# An antibody against an arginine loop on a Rhodococcus cupin

An arginine sits in a loop of this cupin domain-containing protein from Rhodococcus, with an aspartate and some hydrophobic strand surface nearby. Our binder is an antibody Fv that reaches this site with both VH and VL. All structures here are model-generated, and the effects on binding are predicted from them, not measured.

Target sequence: MAWSTDPAQPVSVTGDDPAPGVPSLLPAVGETRLIILTLPPDSTMAEPTFDGPGYVAEQLAHSPGLAETFEPNGMHRTPTIDYTLVLDGDVTLELDNEVTTDLHPGDLVVQNATRHAWRNRSGRTVTLAAILIGTKQEN

Starting Fv: VH: EVKLLESGGGLVQPGGSLKLSCAASGFTFRIYRMNWVRQAPGKGLEWIGEILPFTDTTNYTPSLKDKFIISRDNAKNTLYLQMIKVRSEDTALYYCVRGNPGDNSFPSWGQGTLVTVSA VL: QAVVTQESALTTSPGETVTLTCRSSTGAVTTGHYANWVQEKPDHLFTGLIGGTSNRIPGVPARFSGSLIGDKAALTITGAQTEDEAIYFCALLYNDLWVFGGGTKLTVL

Backbone model:
């Protein structure tokens, strides 16, 4: 997590880095998170020698609150508006009903609490930047 | 013009350490993947590893993972290769190679710096 | 680890078309291997030619083209020139691991 804001306080500019004090990467209503993500090749995670439990433990340690929202198939949904920018590598966005879109460096996607997965069908690690804005969850 | 200039090579004894540098110019260094590749005398090319922009994530040829540390200093436009506990088979020309964002190409190569490991 | 195999040597003549191939021990080469072609001239002067199977690097002469032919990656030189005499390496990508082939020495007589 690179940056965060707290909606209970007026937005101001300080010299303090707020990221160390934030317990969850999933923003509460009106909060924001700026997150830099790396995504290894899908085929790396499918290898027999891949340490699935170790990868999950690392994600839980480095992406608390957010990592817990992922289904076993890699799909997830959060009560957020997401601005996601592809920084490096090629990535595929998968939505419900197997609708897919291929994305390249410089591409930007806006998602409104949609269920989705980021698929790396290439042979190289991808880097994304995501801005998550906490929204009210409708029941 | 893209320029990559390796330095820090030389004679080193087995078990020693050496840190190579690559001074980069002519492009926005901080947004590029950077690679190290080596060529032993009379041999082909061996990819050592890479460092990704933005996160400094590194990937290595598995057999070399514990022998080399790739790092970068974006303020100095410099790529580094730390060699640890070198062996005679590490004698080679070491090349700094730029990777392009998103297209997985190796467009630009330095002239190499020679590392000689002798008993 | 995967093995990448190239012809050890090929001979051609000025004006001829020559094709170099690059084979993977793991099966067919696909666009997901991001085949690269690199030229080595004396003394250890390396220049990238092709990335991503077929993408010619800017400044590379149009006579160089990359493709997939059958199960292999290929570099085709259409109208070879005497200055094309060099060693040509291919590289294939396997889950963040680049593997170079052994190189093809091209002689232009």
């Amino acid at each position: 997590m690179a940056w965060s804001t707290d909606p209970a306080q007026p937005v101001s500019v300080t010299g303090d880095d707020p990221a160390p004090g934030v317990p969850s990467l999933l923003p509460a209503v009106g909060e924001t998170r700026l997150i830099i993500l790396t995504l290894p090749p899908d085929s790396t995670m499918a290898e027999p020698t891949f340490d699935g439990p170790g990868y999950v433990a690392e994600q839980l340690a480095h992406s608390p609150g957010l990592a817990e929202t992922f289904e076993p198939n890699g799909m997830h949904r959060t009560p957020t508006i997401d601005y996601t920018l592809v920084l490096d590598g090629d990535v595929t966005l998968e939505l419900d009903n197997e609708v897919t879109t291929d994305l390249h460096p410089g591409d930007l996607v806006v998602q409104n609490a949609t269920r989705h997965a980021w698929r790396n069908r290439s042979g190289r690690t991808v880097t994304l930047a995501a801005i998550l804005i906490g929204t009210k969850q409708e029941n | 013009e893209v320029k990559l200039l390796e330095s820090g090579g030389g004679l080193v004894q087995p078990g020693g350490s050496l840190k190579l540098s690559c001074a980069a110019s002519g492009f926005t260094f901080r947004i590029y993947r950077m690679n190290w590749v080596r060529q032993a005398p009379g041999k082909g090319l061996e990819w050592i590893g890479e460092i990704l922009p933005f996160t400094d994530t590194t990937n290595y040829t598995p057999s070399l993972k514990d022998k080399f540390i790739i790092s970068r200093d974006n303020a100095k436009n410099t790529l580094y290769l730390q060699m640890i506990k070198v062996r005679s088979e590490d004698t080679a020309l070491y090349y700094c190679v730029r990777g392009n964002p998103g297209d997985n190409s190796f467009p630009s190569w330095g002239q190499g710096t020679l590392v000689t490991v002798s008993a | 680890q995967a093995v990448v195999t190239q012809e050890s040597a090929l001979t051609t003549s000025p004006g001829e078309t020559v094709t170099l191939t690059c084979r993977s021990s793991t099966g067919a080469v696909t666009t997901g291997h991001y085949a690269n072609w690199v030229q080595e001239k004396p003394d250890h002067l390396f220049t990238g030619l092709i990335g991503g199977t077929s993408n010619r690097i800017p400044g590379v002469p149009a006579r160089f083209s990359g493709s997939l032919i059958g199960d292999k990656a290929a570099l085709t030189i259409t109208g070879a020139q005497t200055e094309d005499e060099a060693i040509y390496f291919c590289a294939l990508l396997y889950n963040d691991l680049w593997v170079f082939g052994g190189g093809t020495k091209l002689t232009v007589l």

Numbering runs sequentially along each chain. Antibody residues carry a VH or VL label, and unlabeled residues belong to the target.

The arginine is R124. At the start, VH N104 hydrogen-bonds to it, while VH R33 lies against it despite their like charges and forms a salt bridge with D88. CDR-L3 follows the same loop: VL N95 and VL D96 make backbone hydrogen bonds with G123, and VL D96 also bonds to T125. CDR-H2 covers T38, L87 and D88. This design is the current lead, and each candidate is built on and compared with the lead of the moment.

## Candidate 1: VL G32→A + VL D96→N

This pair is computed to be unfavorable. In the lead, VL G32 grazes G123, and VL D96 nestles against P41, R124 and T125. The candidate cannot be placed reliably on the target, so its contacts are unknown and neither mutation can be singled out.

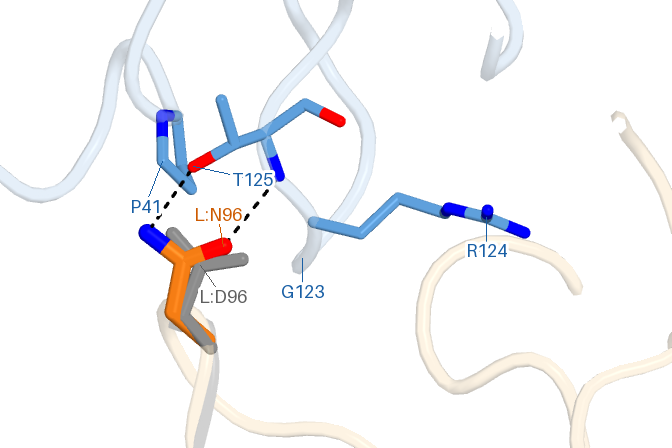
VL D96→N beside P41, G123, R124 and T125, with the old side chain gray, the new one orange and the target blue. Throughout, dashed lines are the polar contacts of just the one model drawn; the text follows the consensus of the predictions, so the two can differ.

## Candidate 2: VH L52→T + VL G32→S

These mutations are predicted to strengthen binding. VL S32 rests against S122 and makes a backbone hydrogen bond with G123, which glycine only grazed. VH T52 gives up leucine's contact with T125. Elsewhere, VH E50 and VL D96 gain salt bridges to R124, while VH contacts with T38, D88 and the T125 backbone fade. A closer hold on the arginine loop may outweigh the losses. Both mutations carry forward.

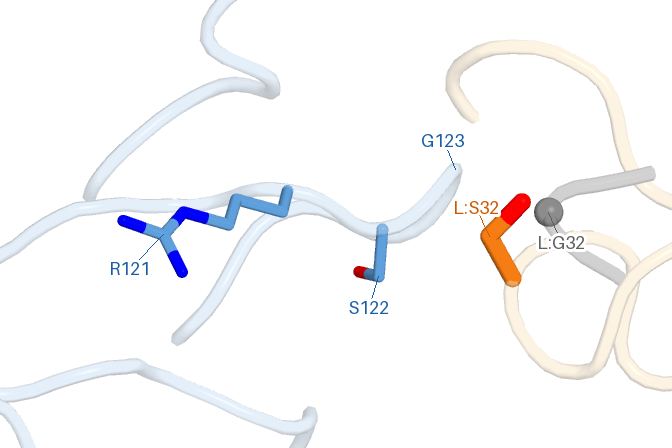
VL G32→S with R121, S122 and G123.

## Candidate 3: VH P53→I + VL Y94→K

The combination is predicted to be advantageous. VH I53 reaches D88, which proline had stopped contacting, while VL K94 skims G123 just as tyrosine did. The added packing is a plausible cause, although the mutations are not tested separately. VL D96 loses its salt bridge to R124, yet this becomes the current lead.

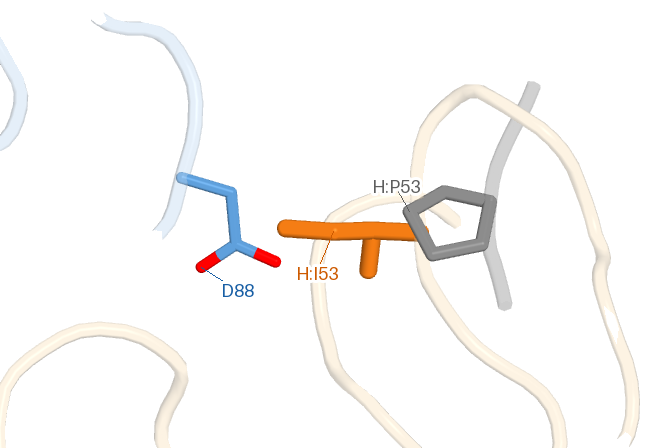
VH P53→I next to D88.

## Candidate 4: VH E50→K + VH P101→F

Together, these are predicted to destabilize the complex severely. VH E50 pairs with R124 in the lead, so lysine could turn attraction into repulsion. Phenylalanine also adds bulk where VH P101 only brushes D88. With no dependable model of the bound candidate, both explanations are conjecture.

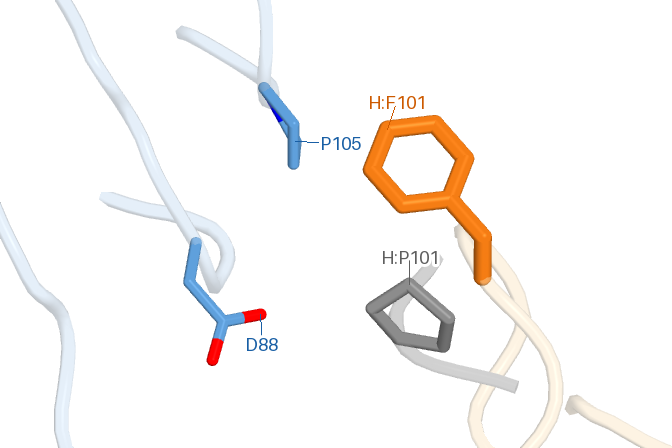
VH P101→F near D88 and P105, overlaid on the lead's pose.

## Candidate 5: VL D96→N + VL W98→F

Both substitutions are conservative, and the pair is predicted to be highly damaging. VL N96 keeps the hydrogen bonds to G123 and T125, and VL F98 touches R124 as lightly as tryptophan did. The contacts do not explain the drop. Losing negative charge near R124, or the tryptophan's support within the Fv, might contribute.

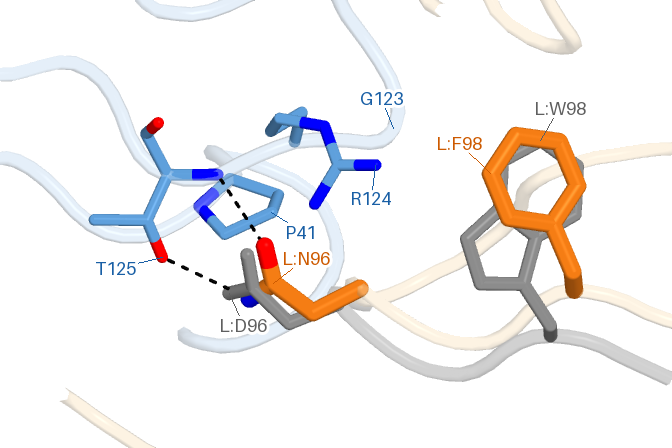
VL D96→N + VL W98→F with P41, G123, R124 and T125.

## Candidate 6: VH E50→F + VH T57→R + VL S32→N

This trio is predicted to weaken binding sharply. It removes the acid that pairs with R124, adds a positive charge at a position with no steady target contact, and enlarges the serine beside S122. No trustworthy pose emerges, so the cause remains open.

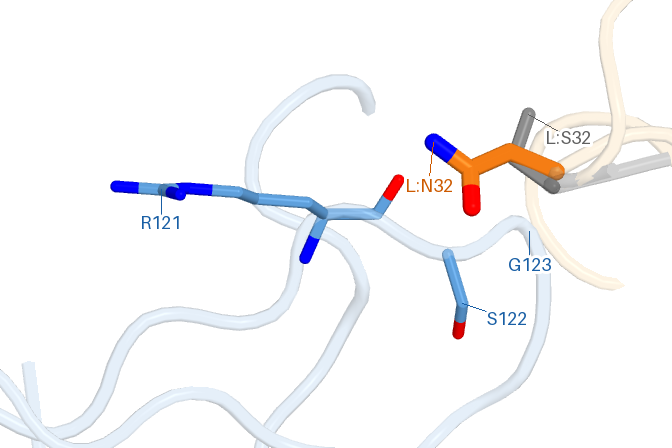
VL S32→N near R121, S122 and G123, overlaid on the lead's pose.

## Candidate 7: VH R33→K + VH E50→D

These swaps preserve charge and are computed to be unfavorable. VH K33 loses the D88 salt bridge and the packing against R124, but stays near R124's positive charge. The shorter VH D50 no longer reaches R124. Side-chain length and shape appear to matter as well as charge.

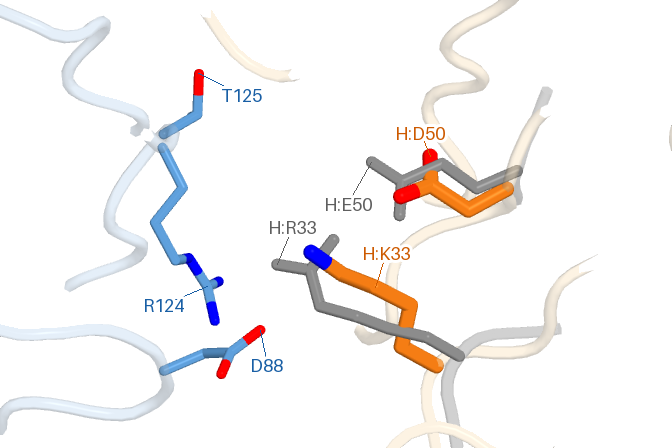
VH R33→K + VH E50→D with D88, R124 and T125.

## Candidate 8: VH P101→N + VL S32→T

The two mutations are predicted to diminish binding. VH N101 still brushes D88, and VL T32 keeps serine's contacts with S122 and G123. The contacts offer no explanation, though replacing proline could loosen CDR-H3.

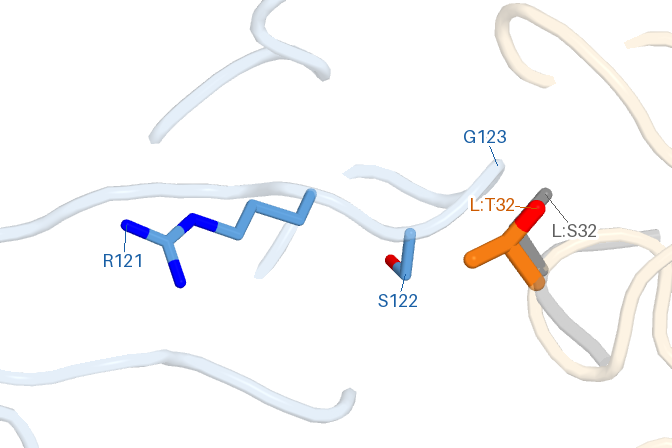
VL S32→T beside R121, S122 and G123.

## Candidate 9: VH T52→I + VL L93→V

This candidate is predicted to stabilize the complex. VH I52 lightly meets T38, T125 and T127, where threonine made no lasting contact, and VL V93 keeps leucine's contacts with G123 and R124. Packing also appears between VH R33 and D88, VH I53 and L87, and VH T55 and T38. A snugger fit over the strands may offset the loss of the VH E50 salt bridge. Both mutations join the current lead.

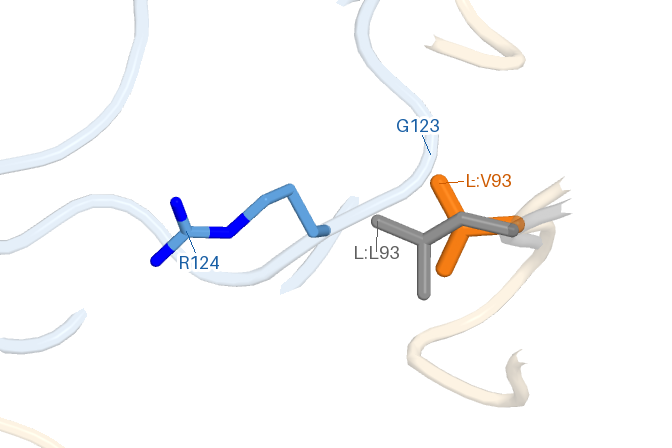
VL L93→V against G123 and R124.

## Candidate 10: VH N104→S + VL K94→H

These changes are predicted to be tolerated, with essentially no net effect. Serine preserves asparagine's hydrogen bond to R124, and histidine stays peripheral, skimming S43 as well as G123. The VH G102 backbone gains a bond to D88 as VH R33 loses its packing there. The lead is unchanged.

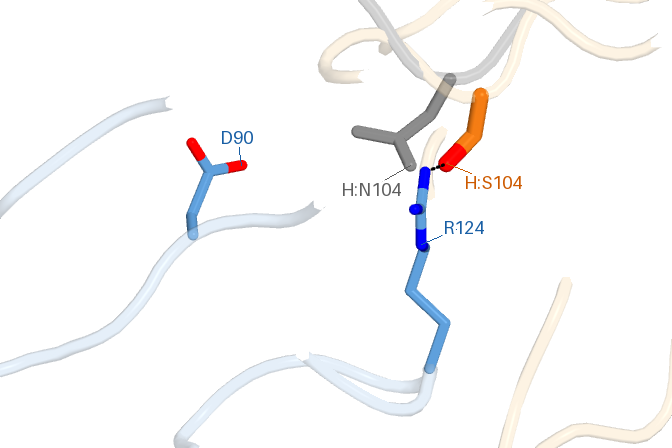
VH N104→S with D90 and R124.

## Candidate 11: VL S32→D + VL K94→Y

This pairing is predicted to weaken binding. Both new residues keep their predecessors' contacts around S122 and G123. The differences lie elsewhere: VL N95 loses its packing with S43 and its bond to the T44 backbone, and VH R33 stops packing against D88. A subtle change in how the loops sit may be responsible.

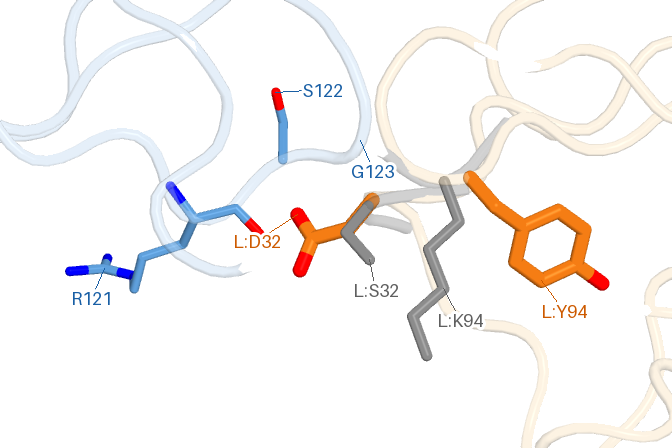
VL S32→D + VL K94→Y near R121, S122 and G123.

## Candidate 12: VH R33→W + VH P101→I + VL K94→T

The set is computed to be unfavorable. Tryptophan still lies against R124 but cannot supply arginine's salt bridge to D88. VH I101 meets D88 more fully than proline did, and VL T94 remains marginal at G123. As in candidate 7, the lost charge pair is a likely cost.

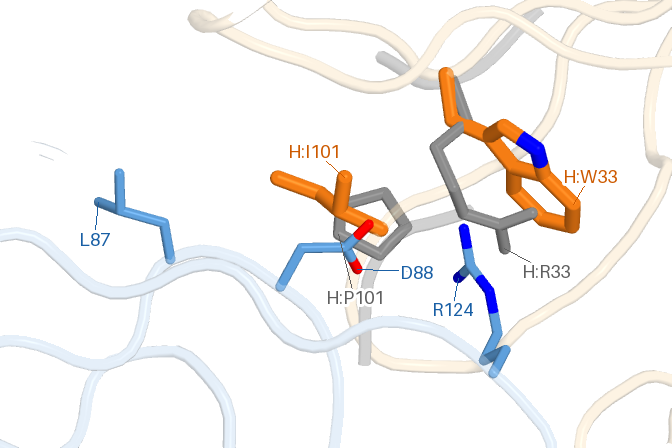
VH R33→W + VH P101→I with L87, D88 and R124.

## Candidate 13: VL K94→H + VL D96→T

These mutations are predicted to diminish binding greatly. VL T96 retains contact with P41 and the G123 backbone but lets go of R124 and T125. The pose shifts, and VL N95 loses its hydrogen bonds to T44. Histidine still just skims G123 and was part of the neutral candidate 10, so losing the aspartate is the likelier cause.

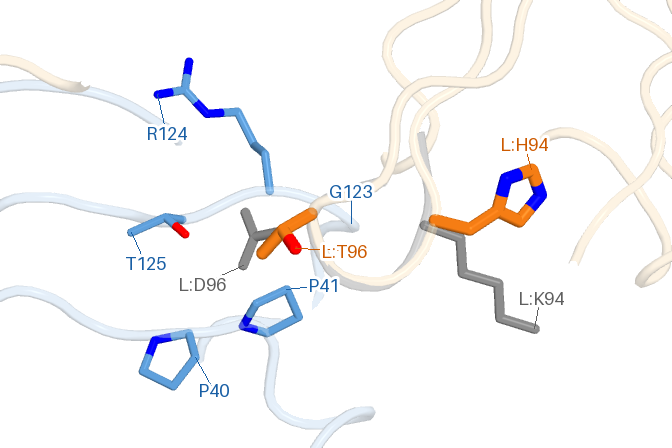
VL D96→T + VL K94→H with P40, P41, G123, R124 and T125.

## Candidate 14: VH T55→A + VL D96→S

Shrinking these side chains is predicted to be very damaging. Alanine abandons threonine's contacts with I36 and T38. Serine keeps hydrogen bonds to G123 and T125, but loses the bond to the T125 backbone and the packing with P41, R124 and T125. The Fv shifts, and VL N95 loses a bond to T44. Either smaller residue may leave the interface underfilled.

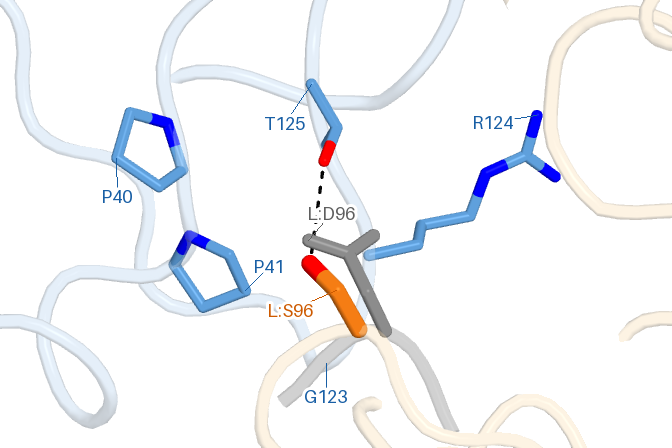
VL D96→S beside P40, P41, G123, R124 and T125.

## Candidate 15: VH T28→S + VH G102→Q + VH N104→A

This combination is predicted to boost binding. VH Q102 settles against P105, which glycine only grazed, and VH A104 replaces a hydrogen bond to R124 with packing. VH position 28 stays off the target. New backbone bonds link VH P101 to G89 and the T125 backbone to VH R33, while VH I52 closes on T125. CDR-H3 appears better seated, though no single mutation can take the credit. All three carry forward.

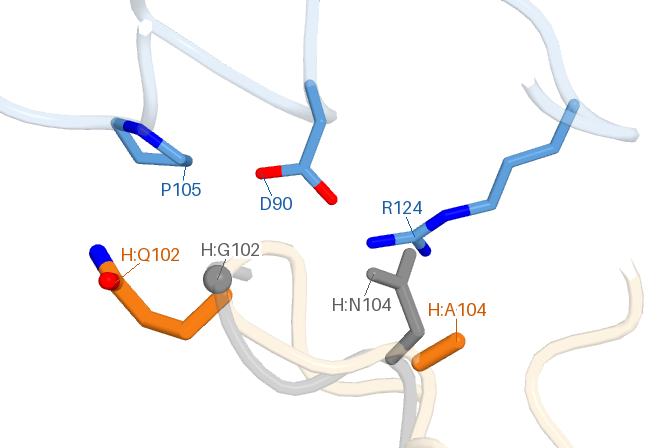
VH G102→Q + VH N104→A with D90, P105 and R124.

## Candidate 16: VH N100→K + VL D96→K

The double lysine substitution is predicted to destabilize the complex strongly. In the lead, the VH N100 backbone bonds to R124 and VL D96 lies against it. Added positive charge could repel the arginine, but the bound arrangement is too uncertain to confirm this.

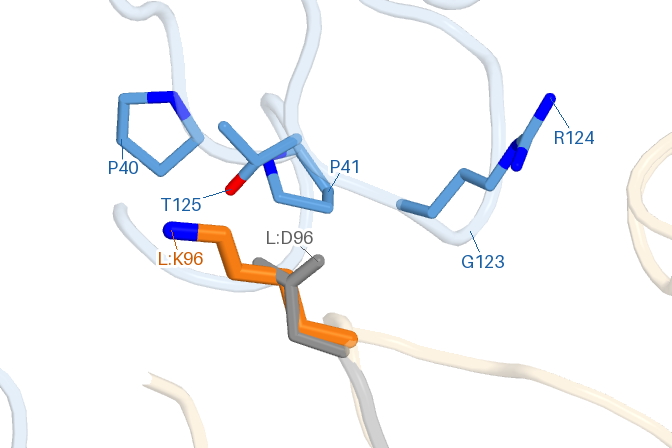
VL D96→K near P40, P41, G123, R124 and T125, overlaid on the lead's pose.

## Candidate 17: VH N59→P + VL S32→D

These mutations are computed to be unfavorable. Proline loses asparagine's faint contact with T125, while aspartate keeps serine's contacts with S122 and G123. So little changes that the reason is unclear, though proline could strain the VH backbone.

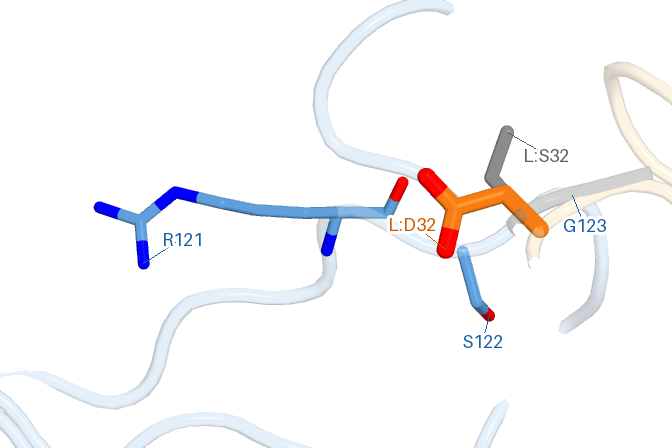
VL S32→D alongside R121, S122 and G123.

## What this target wants

Candidate 15 is the best design overall, with a confidently modelled interface and predicted binding far better than the start. It carries VH T28→S + L52→I + P53→I + G102→Q + N104→A and VL G32→S + L93→V + Y94→K.

Final Fv: VH: EVKLLESGGGLVQPGGSLKLSCAASGFSFRIYRMNWVRQAPGKGLEWIGEIIIFTDTTNYTPSLKDKFIISRDNAKNTLYLQMIKVRSEDTALYYCVRGNPQDASFPSWGQGTLVTVSA VL: QAVVTQESALTTSPGETVTLTCRSSTGAVTTSHYANWVQEKPDHLFTGLIGGTSNRIPGVPARFSGSLIGDKAALTITGAQTEDEAIYFCALVKNDLWVFGGGTKLTVL

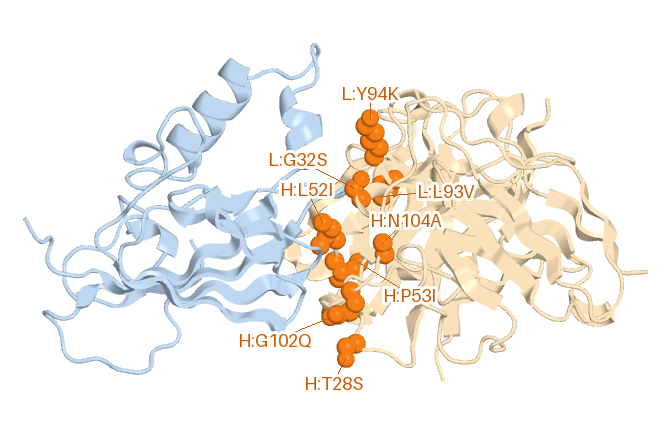
The final complex, with the target pale blue, the Fv pale orange and side chains that differ from the start as orange spheres.

The predictions favor a close grip on the loop from S122 to T125. They favor aspartate at VL 96, which fits against R124 and hydrogen-bonds to T125, and serine at VL 32, beside S122 and G123. Every candidate that replaces either residue fares worse, although always with other mutations present. VL N95 ties this loop to S43, T44 and E47, and VL Y34 bonds to D90.

On VH, the predictions favor arginine at 33 to pair with D88. Isoleucine at 52, phenylalanine at 54 and threonine at 55 cover T125, L87, I36 and T38. In CDR-H3, the backbones of VH N100 and VH P101 bond to R124, glutamine at 102 reaches P105, and a small residue suits 104 even without a side-chain hydrogen bond.

The models argue against adding lysines around R124, replacing VH E50 or VH P101, or trimming VL D96 and VH T55. They also caution against assuming a conservative swap is safe, since a candidate can keep its contacts and still lose predicted affinity.